The target is a DUF951 domain-containing protein, possibly a single domain of it.

Target sequence: MAGIIPYEPGDIVEMKKKHPCGSSEWEILKAGADIKMKCMGCGHEVIIKRSLVQKNTKKLKKACN

Starting antibody Fv, with heavy and light chains each numbered sequentially: VH: QVQLQQSGPELVRPGVSVKISCKGSGYTFTKYIMHWVKQSHAESLEWIGVILPKNGKANYNQKFKDKATMTVDISSSTAYLELARLTSEDSAIYYCARLDLRYYAYDYWGQGTLVTVSS VL: DIVMTQTPKFLLVSAGDKVTITCKASQSIDIFLTWYQQKPGQSPKLLIYYASKRYAGVPDRFTGSGYGTDFTFTISTVQAEDLAVYFCQQTDWAPLTFGGGTKVEIK

Backbone model:
């Protein structure tokens, strides 16, 4: 049942690893072949290949809006 | 000029607590991330944890969860490390270090605070 | 936790020699490896970030390379003032772990 994870802007991703600021939660800003996301702890933004984000995703919380 | 100025050396007896200060100057304190590092020997550095000055949220190395408490006082641009129930194994130099995410590195370190726990 | 294995522990060299220090990570840390220099009685000082980028003011004789798990730090022509302990650190994810250090002495 594992497949493409449907990341959408506004989603919150809990990653398996912790950012150096101590947070593991990220807000998705853009989702395509690369994922742009913002650390919920420190506001740092990164752009990472979708495959790496999927490998590191522990939990996905879909936006309610 | 960026500077991290730590409080002076501590000589304490076992069982007492100590609180080390680290005052940041020459930069916007709340825009950077503060880490604490223990140096037990010249070649032994251990990460204690991280604290976000903007909101006081801390995250600890599991090894130090029951030993260390990190806090900040934004009004004085000062970070604190409190070490509880000291034993001889806590004798070390303790550093504050500023994490700069442009480099993913500690670009500035405090001068270190020597803690000596004597029996 | 990511274990950083740093070798060698100790180097005794002559001025002008090339120094090579390696760090190996137990898991991939991409390029998130930092090198610090700690001279006697001082706090650590940033030399190299992102595995290979020299921090401002760091002389050209200090270089770093590597990706993933295997990283190398080099002093091309060591000088007397380079007497120090050198540390690698991974900054990919917390806890931010250090190598065991390399003491470089000049004979």
């Amino acid at each position: 049942m594992a497949g493409i994870i449907p990341y959408e802007p506004g989603d919150i991703v809990e990653m398996k690893k912790k950012h150096p600021c101590g947070s593991s939660e990220w807000e998705i800003l853009k989702a395509g072949a690369d994922i742009k996301m913002k650390c919920m702890g420190c506001g740092h933004e990164v752009i990472i290949k979708r495959s790496l984000v999927q490998k590191n995703t522990k939990k996905l919380k879909k936006a309610c809006n | 000029q960026v500077q991290l100025q730590q409080s002076g050396p501590e000589l304490v007896r076992p069982g007492v607590s100590v609180k080390i200060s680290c005052k940041g100057s020459g930069y916007t304190f709340t825009k950077y991330i503060m880490h604490w590092v223990k140096q037990s020997h010249a070649e032994s550095l251990e990460w204690i944890g991280v604290i976000l000055p903007k909101n006081g949220k801390a995250n600890y190395n599991q090894k130090f969860k029951d030993k260390a408490t990190m806090t900040v006082d934004i009004s004085s641009s000062t970070a604190y490390l409190e070490l509880a129930r000291l034993t001889s194994e806590d004798s070390a130099i303790y550093y504050c270090a500023r994490l700069d995410l442009r480099y993913y590195a500690y670009d500035y370190w405090g001068q270190g605070t020597l803690v000596t726990v004597s029996s | 936790d990511i274990v950083m294995t740093q070798t060698p522990k100790f180097l005794l060299v002559s001025a002008g020699d090339k120094v090579t220090i390696t760090c190996k990570a137990s898991q991939s840390i991409d390029i998130f490896l930092t090198w610090y220099q700690q001279k006697p009685g001082q706090s650590p000082k940033l030399l190299i970030y992102y595995a290979s980028k020299r921090y401002a003011g760091v002389p050209d004789r200090f270089t770093g390379s590597g990706y993933g798990t295997d990283f190398t730090f080099t002093i091309s022509t060591v000088q007397a003032e380079d007497l120090a302990v050198y540390f690698c650190q991974q900054t990919d994810w917390a806890p931010l772990t250090f190598g065991g250090g390399t003491k470089v002495e000049i004979k």

All structures and binding outcomes here come from computation, not measurement.

## Heavy Y104L and light W93E

What happens when heavy Y104L and light W93E are made together? The modelled interaction gets much weaker. Heavy Y104, in CDR-H3, hydrogen-bonds to target H19 and H44 and packs against them and P20, while light W93, in CDR-L3, rests on target K17. The new design has no reliable pose. Leucine cannot make tyrosine's hydrogen bonds, but either replacement could be responsible. The starting design stays.

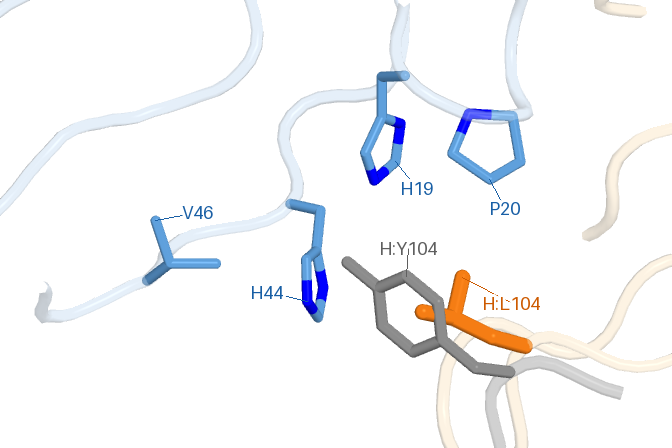
Heavy Y104L beside target H19, P20, H44 and V46, with the old side chain gray, the new one orange and target residues blue. Throughout, dashed lines are the polar contacts of just the one model drawn; only those that persist from model to model count as bonds in the text.

## Light I29V and W93D

How does the starting design respond to light I29V with light W93D? It becomes a better predicted binder. Position 29, in CDR-L1, has no lasting target contact as either residue. D93 lies against target K17, as tryptophan did, and adds a hydrogen bond to the backbone of K18. Light D92 also gains packing against K17. A short, acidic side chain plausibly suits these lysines, though this design cannot separate the replacements' effects. Both are carried forward.

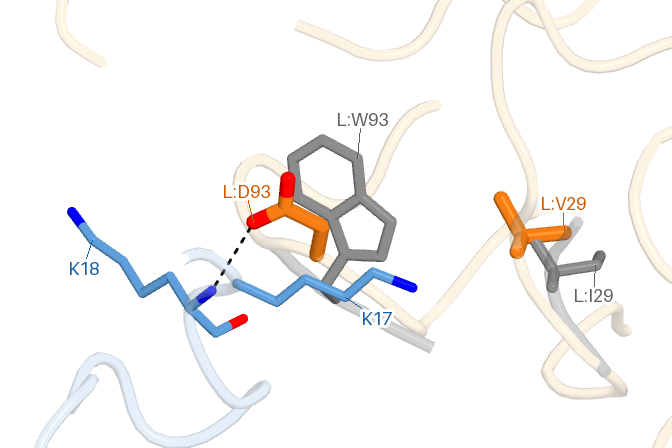
Light W93D and I29V, shown with target K17 and K18.

## Heavy V50W

What does heavy V50W do to the best design so far? It is predicted to destabilize the complex severely. V50, in CDR-H2, sits against target C21, and with tryptophan there the binder cannot be placed with confidence. The large ring system probably needs more room than this target loop leaves. Valine stays.

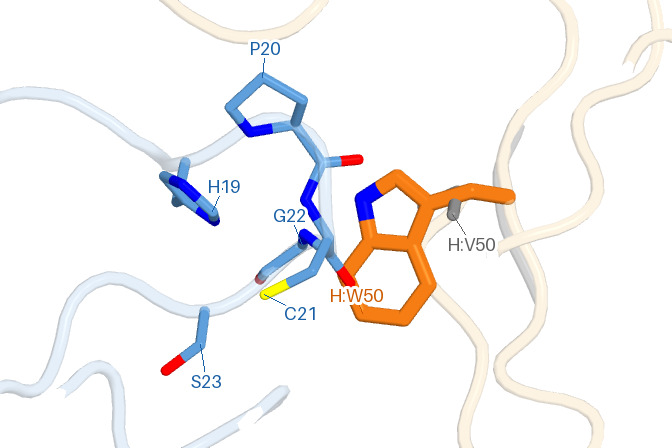
Heavy V50W, overlaid on the earlier pose, beside target H19 through S23.

## Heavy L101R and Y104H

How do heavy L101R and Y104H fare together? They give a far poorer predicted binder, with no dependable pose. Both original CDR-H3 residues touch target H19 and H44. Arginine puts a charge where leucine offered a nonpolar surface, and histidine lacks the reach of tyrosine's hydroxyl. Either change might disturb the fit around the target histidines, and neither is kept.

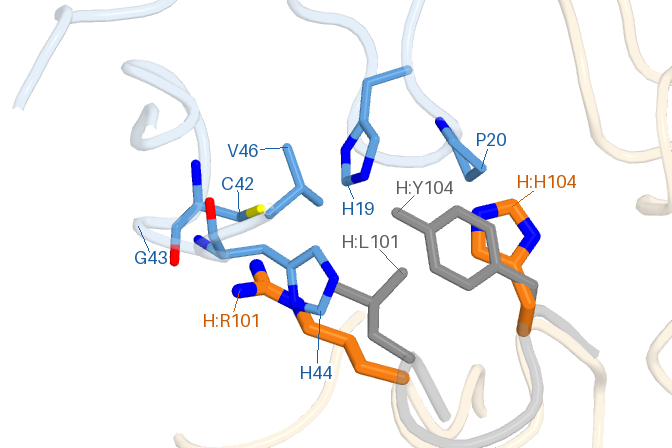
Heavy L101R and Y104H, overlaid on the earlier pose, near target H19, P20, H44 and V46.

## Light D92N

What follows from light D92N? The modelled interaction gets much weaker. D92, in CDR-L3, packs against target K17 and forms a salt bridge with it, whereas the asparagine design has no trustworthy pose. Asparagine is nearly the same shape but neutral, which suggests that the negative charge matters here. Aspartate is retained.

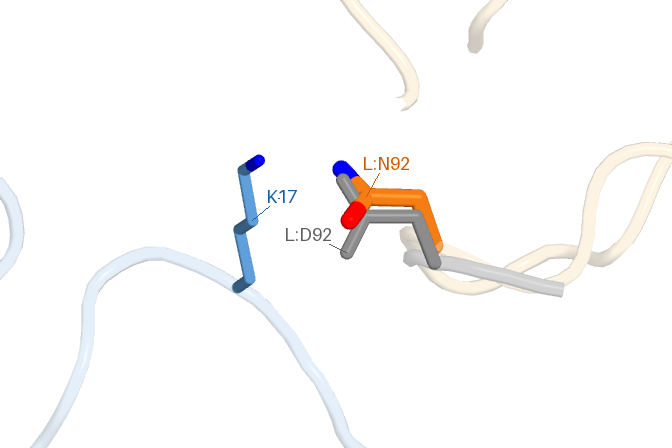
Light D92N, overlaid on the earlier pose, beside target K17.

## Heavy L99N

What is the effect of heavy L99N? This replacement is predicted to destabilize the complex greatly. L99, in CDR-H3, packs against target P20, and no convincing arrangement emerges with asparagine. A proline ring offers a hydrocarbon surface, so a polar amide is likely a poor partner for it. Leucine remains.

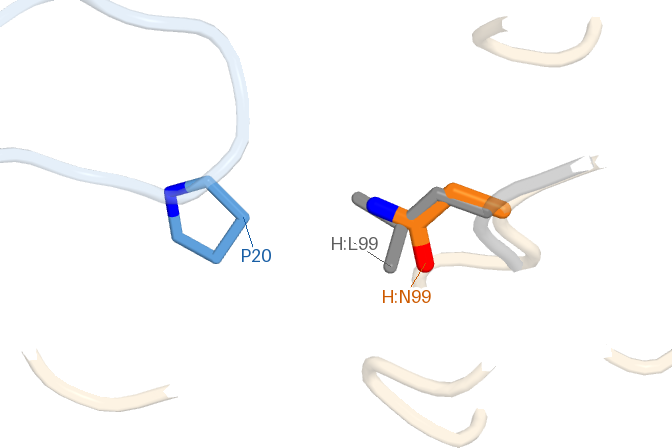
Heavy L99N, overlaid on the earlier pose, beside target P20.

## Heavy L99V and light L96K

Where does combining heavy L99V with light L96K lead? The result is a much poorer predicted binder. Both leucines touch target P20, one from CDR-H3 and one from CDR-L3, and the new design lacks a reliable pose. Valine may be too short, or lysine may bring a charge into a nonpolar contact. The two effects cannot be told apart, and both leucines stay.

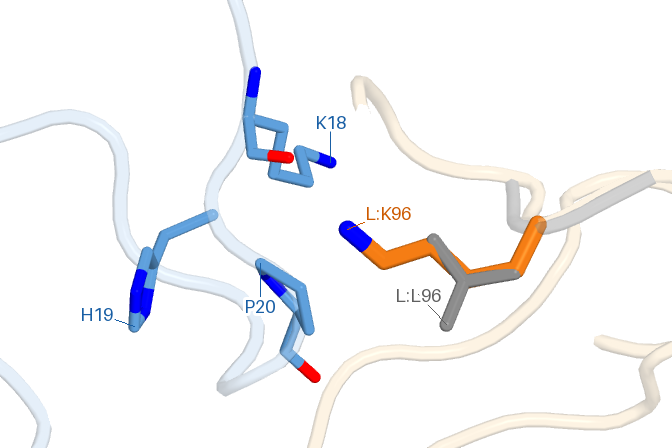
Light L96K, overlaid on the earlier pose, beside target K18, H19 and P20.

## Heavy L101S

How does heavy L101S change the picture? The modelled interaction gets far weaker. L101 lies against target H19 and H44, but with serine the binder's position is uncertain. A small, polar side chain probably cannot cover the histidine rings as leucine does. Because this replacement is made alone, it shows that position 101 is sensitive in its own right. It is dropped.

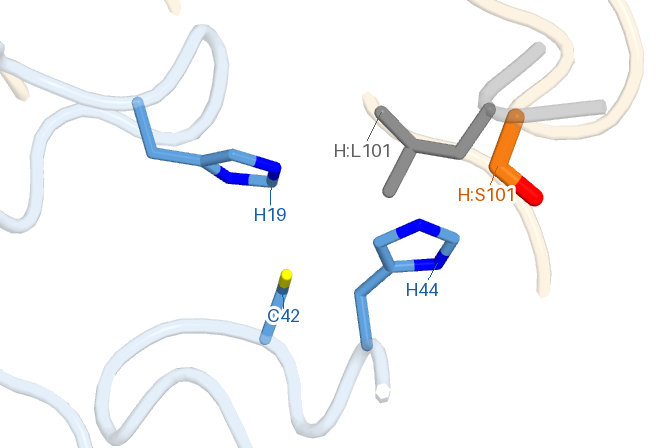
Heavy L101S, overlaid on the earlier pose, beside target H19, C42 and H44.

## Heavy Y104I

What comes of heavy Y104I? A large destabilization of the complex is predicted, and no dependable pose is found. Isoleucine is hydrophobic, but has neither a ring to lay against target H19, P20 and H44 nor a hydroxyl to bond with the histidines. Together with the earlier designs carrying leucine or histidine here, this suggests a need for tyrosine's combination of size and hydrogen bonding. Y104 stays.

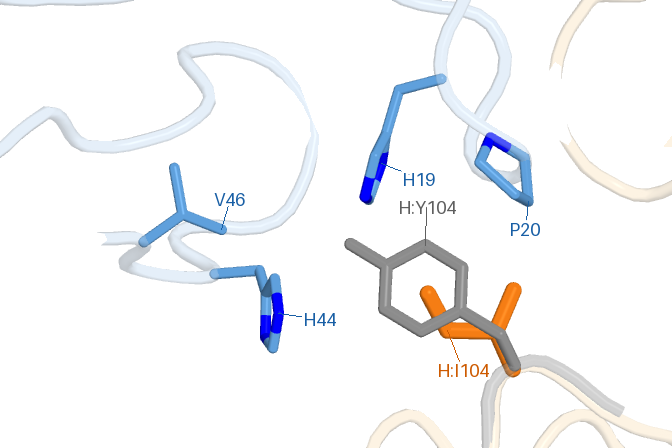
Heavy Y104I, overlaid on the earlier pose, beside target H19, P20, H44 and V46.

## Light D93Q

How does the design take light D93Q? It becomes a far poorer predicted binder. D93 touches target K17 and hydrogen-bonds to the K18 backbone, while the glutamine design cannot be placed reliably. Glutamine can form hydrogen bonds too, but it is longer and uncharged, so geometry, charge or both may be at fault. Aspartate is kept.

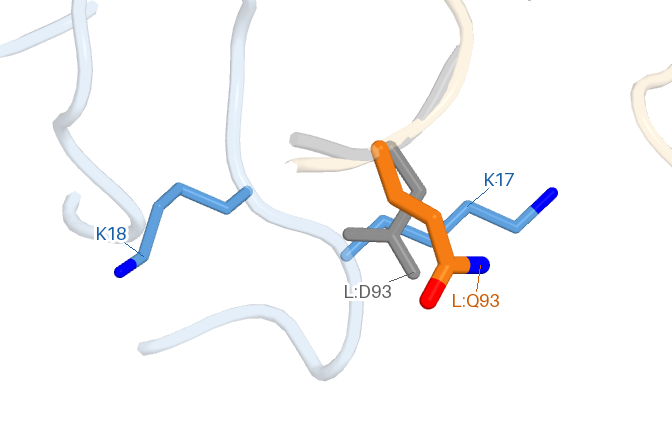
Light D93Q, overlaid on the earlier pose, beside target K17 and K18.

## Heavy R102K

What does heavy R102K bring? The modelled interaction gets stronger. Neither arginine nor lysine makes a lasting target contact from this CDR-H3 position, and both are positively charged. The contacts therefore do not explain the gain. K102 is carried forward, joining light V29 and D93 in the best design so far.

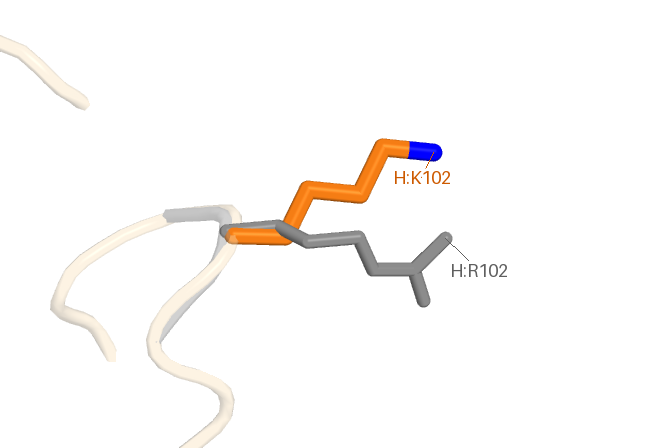
Heavy R102K, with no target residue close enough to be drawn.

## Heavy I33Y and L101V

What happens with heavy I33Y and L101V together? The pair is predicted to destabilize the complex strongly, leaving no credible pose. I33, in CDR-H1, packs against target C21, and L101 against H19 and H44. Tyrosine might crowd the cysteine, while valine might fall short of the histidines. Neither can be singled out, and neither is kept.

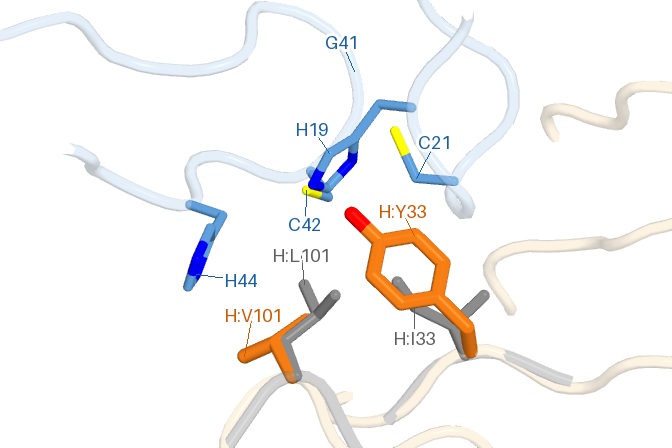
Heavy L101V and I33Y, overlaid on the earlier pose, beside target H19, C21, G41, C42 and H44.

## Light D93K

What is the outcome of light D93K? The design is a much poorer predicted binder. Aspartate's contacts with target K17 and K18 give way to an uncertain pose. Lysine puts a positive charge beside these target lysines and cannot accept a backbone hydrogen bond through its side chain. Repulsion may contribute, though neutral glutamine also fares badly here. D93 remains.

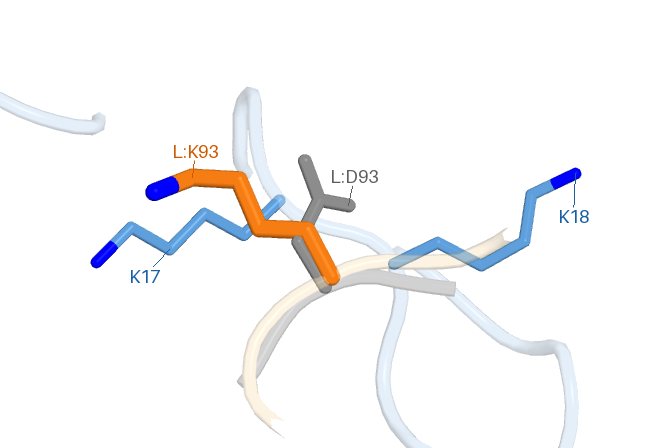
Light D93K, overlaid on the earlier pose, beside target K17 and K18.

## Light D93W

What does light D93W, a return to the starting residue, do? The modelled interaction gets much weaker. Tryptophan packs against target K17 and K18, but the hydrogen bond to the K18 backbone is gone. Light D92 also loses its packing against K17, and heavy H35 its packing against P20, although heavy L52 gains contact with target G41. This replacement isolates position 93 and supports crediting aspartate for the earlier gain alongside I29V. D93 stays.

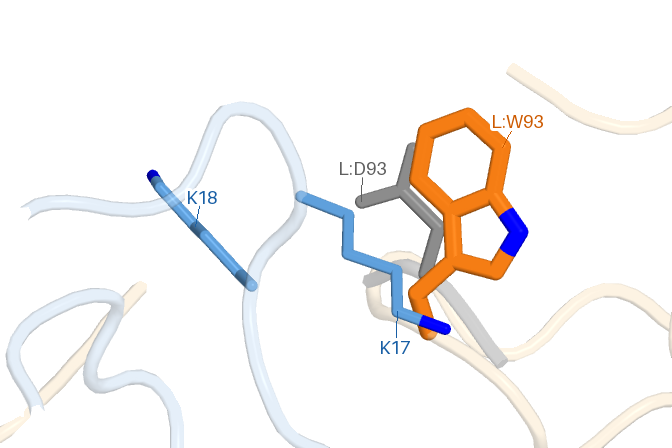
Light D93W beside target K17 and K18.

## Heavy L101N

How does heavy L101N fare? It is predicted to destabilize the complex greatly. Leucine's packing against target H19 and H44 gives way to a design with no reliable pose. Asparagine is close to leucine in size but polar, so bulk alone seems insufficient. A nonpolar side chain of leucine's reach would fit all the results at this position. L101 is retained.

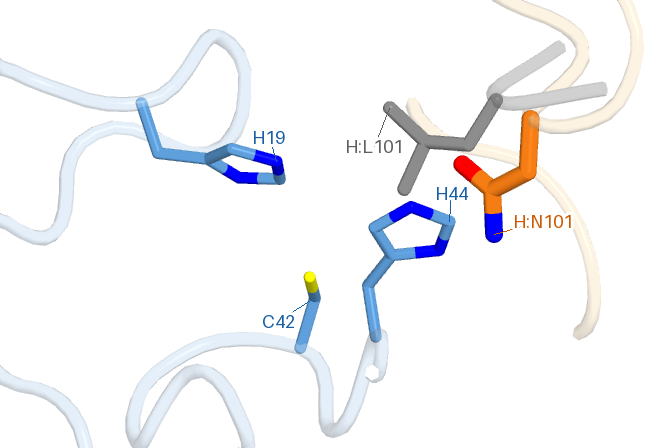
Heavy L101N, overlaid on the earlier pose, beside target H19, C42 and H44.

## The resulting design

The best design overall carries light I29V, light W93D and heavy R102K. It is a far better predicted binder than the starting design, and its modelled interface is moderately confident.

Final sequence: VH: QVQLQQSGPELVRPGVSVKISCKGSGYTFTKYIMHWVKQSHAESLEWIGVILPKNGKANYNQKFKDKATMTVDISSSTAYLELARLTSEDSAIYYCARLDLKYYAYDYWGQGTLVTVSS VL: DIVMTQTPKFLLVSAGDKVTITCKASQSVDIFLTWYQQKPGQSPKLLIYYASKRYAGVPDRFTGSGYGTDFTFTISTVQAEDLAVYFCQQTDDAPLTFGGGTKVEIK

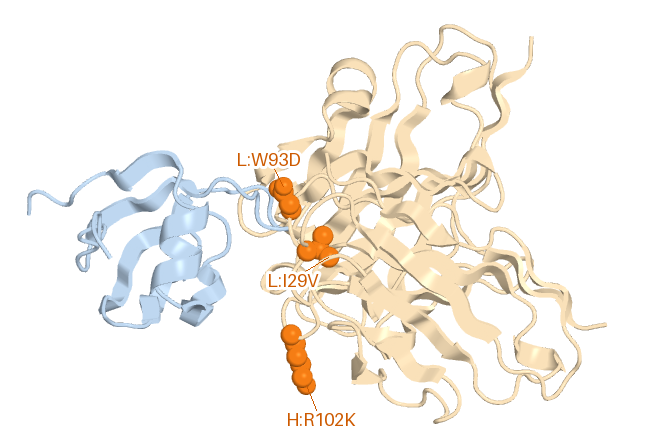
The whole final complex, with the target pale blue, the binder pale orange and side chains that differ from the start as orange spheres.

## What this target wants

The predictions favor a binder that grips the target loop from K17 to G22, along with H44 on a nearby strand. At the lysines, they favor short acidic side chains: light D92 for the salt bridge to K17, and light D93 for the hydrogen bond to the K18 backbone. Light A94 and heavy N59 also hydrogen-bond to K18, though neither is varied.

Around target P20 and C21, the modelled interface relies on aliphatic side chains: heavy L99 and light L96 at the proline, and heavy I33, V50 and L52 at the cysteine. Heavy H35 bonds to the P20 backbone. At target H19 and H44, the predictions favor nonpolar heavy L101 beside the ring and hydroxyl of heavy Y104. Away from the contacts, lysine is preferred to arginine at heavy 102, for no evident reason.

The predictions argue against removing the negative charge at light 92 or 93, putting polar residues at heavy 99 or 101, placing a bulky ring at heavy 50, or trading heavy Y104 for an aliphatic side chain.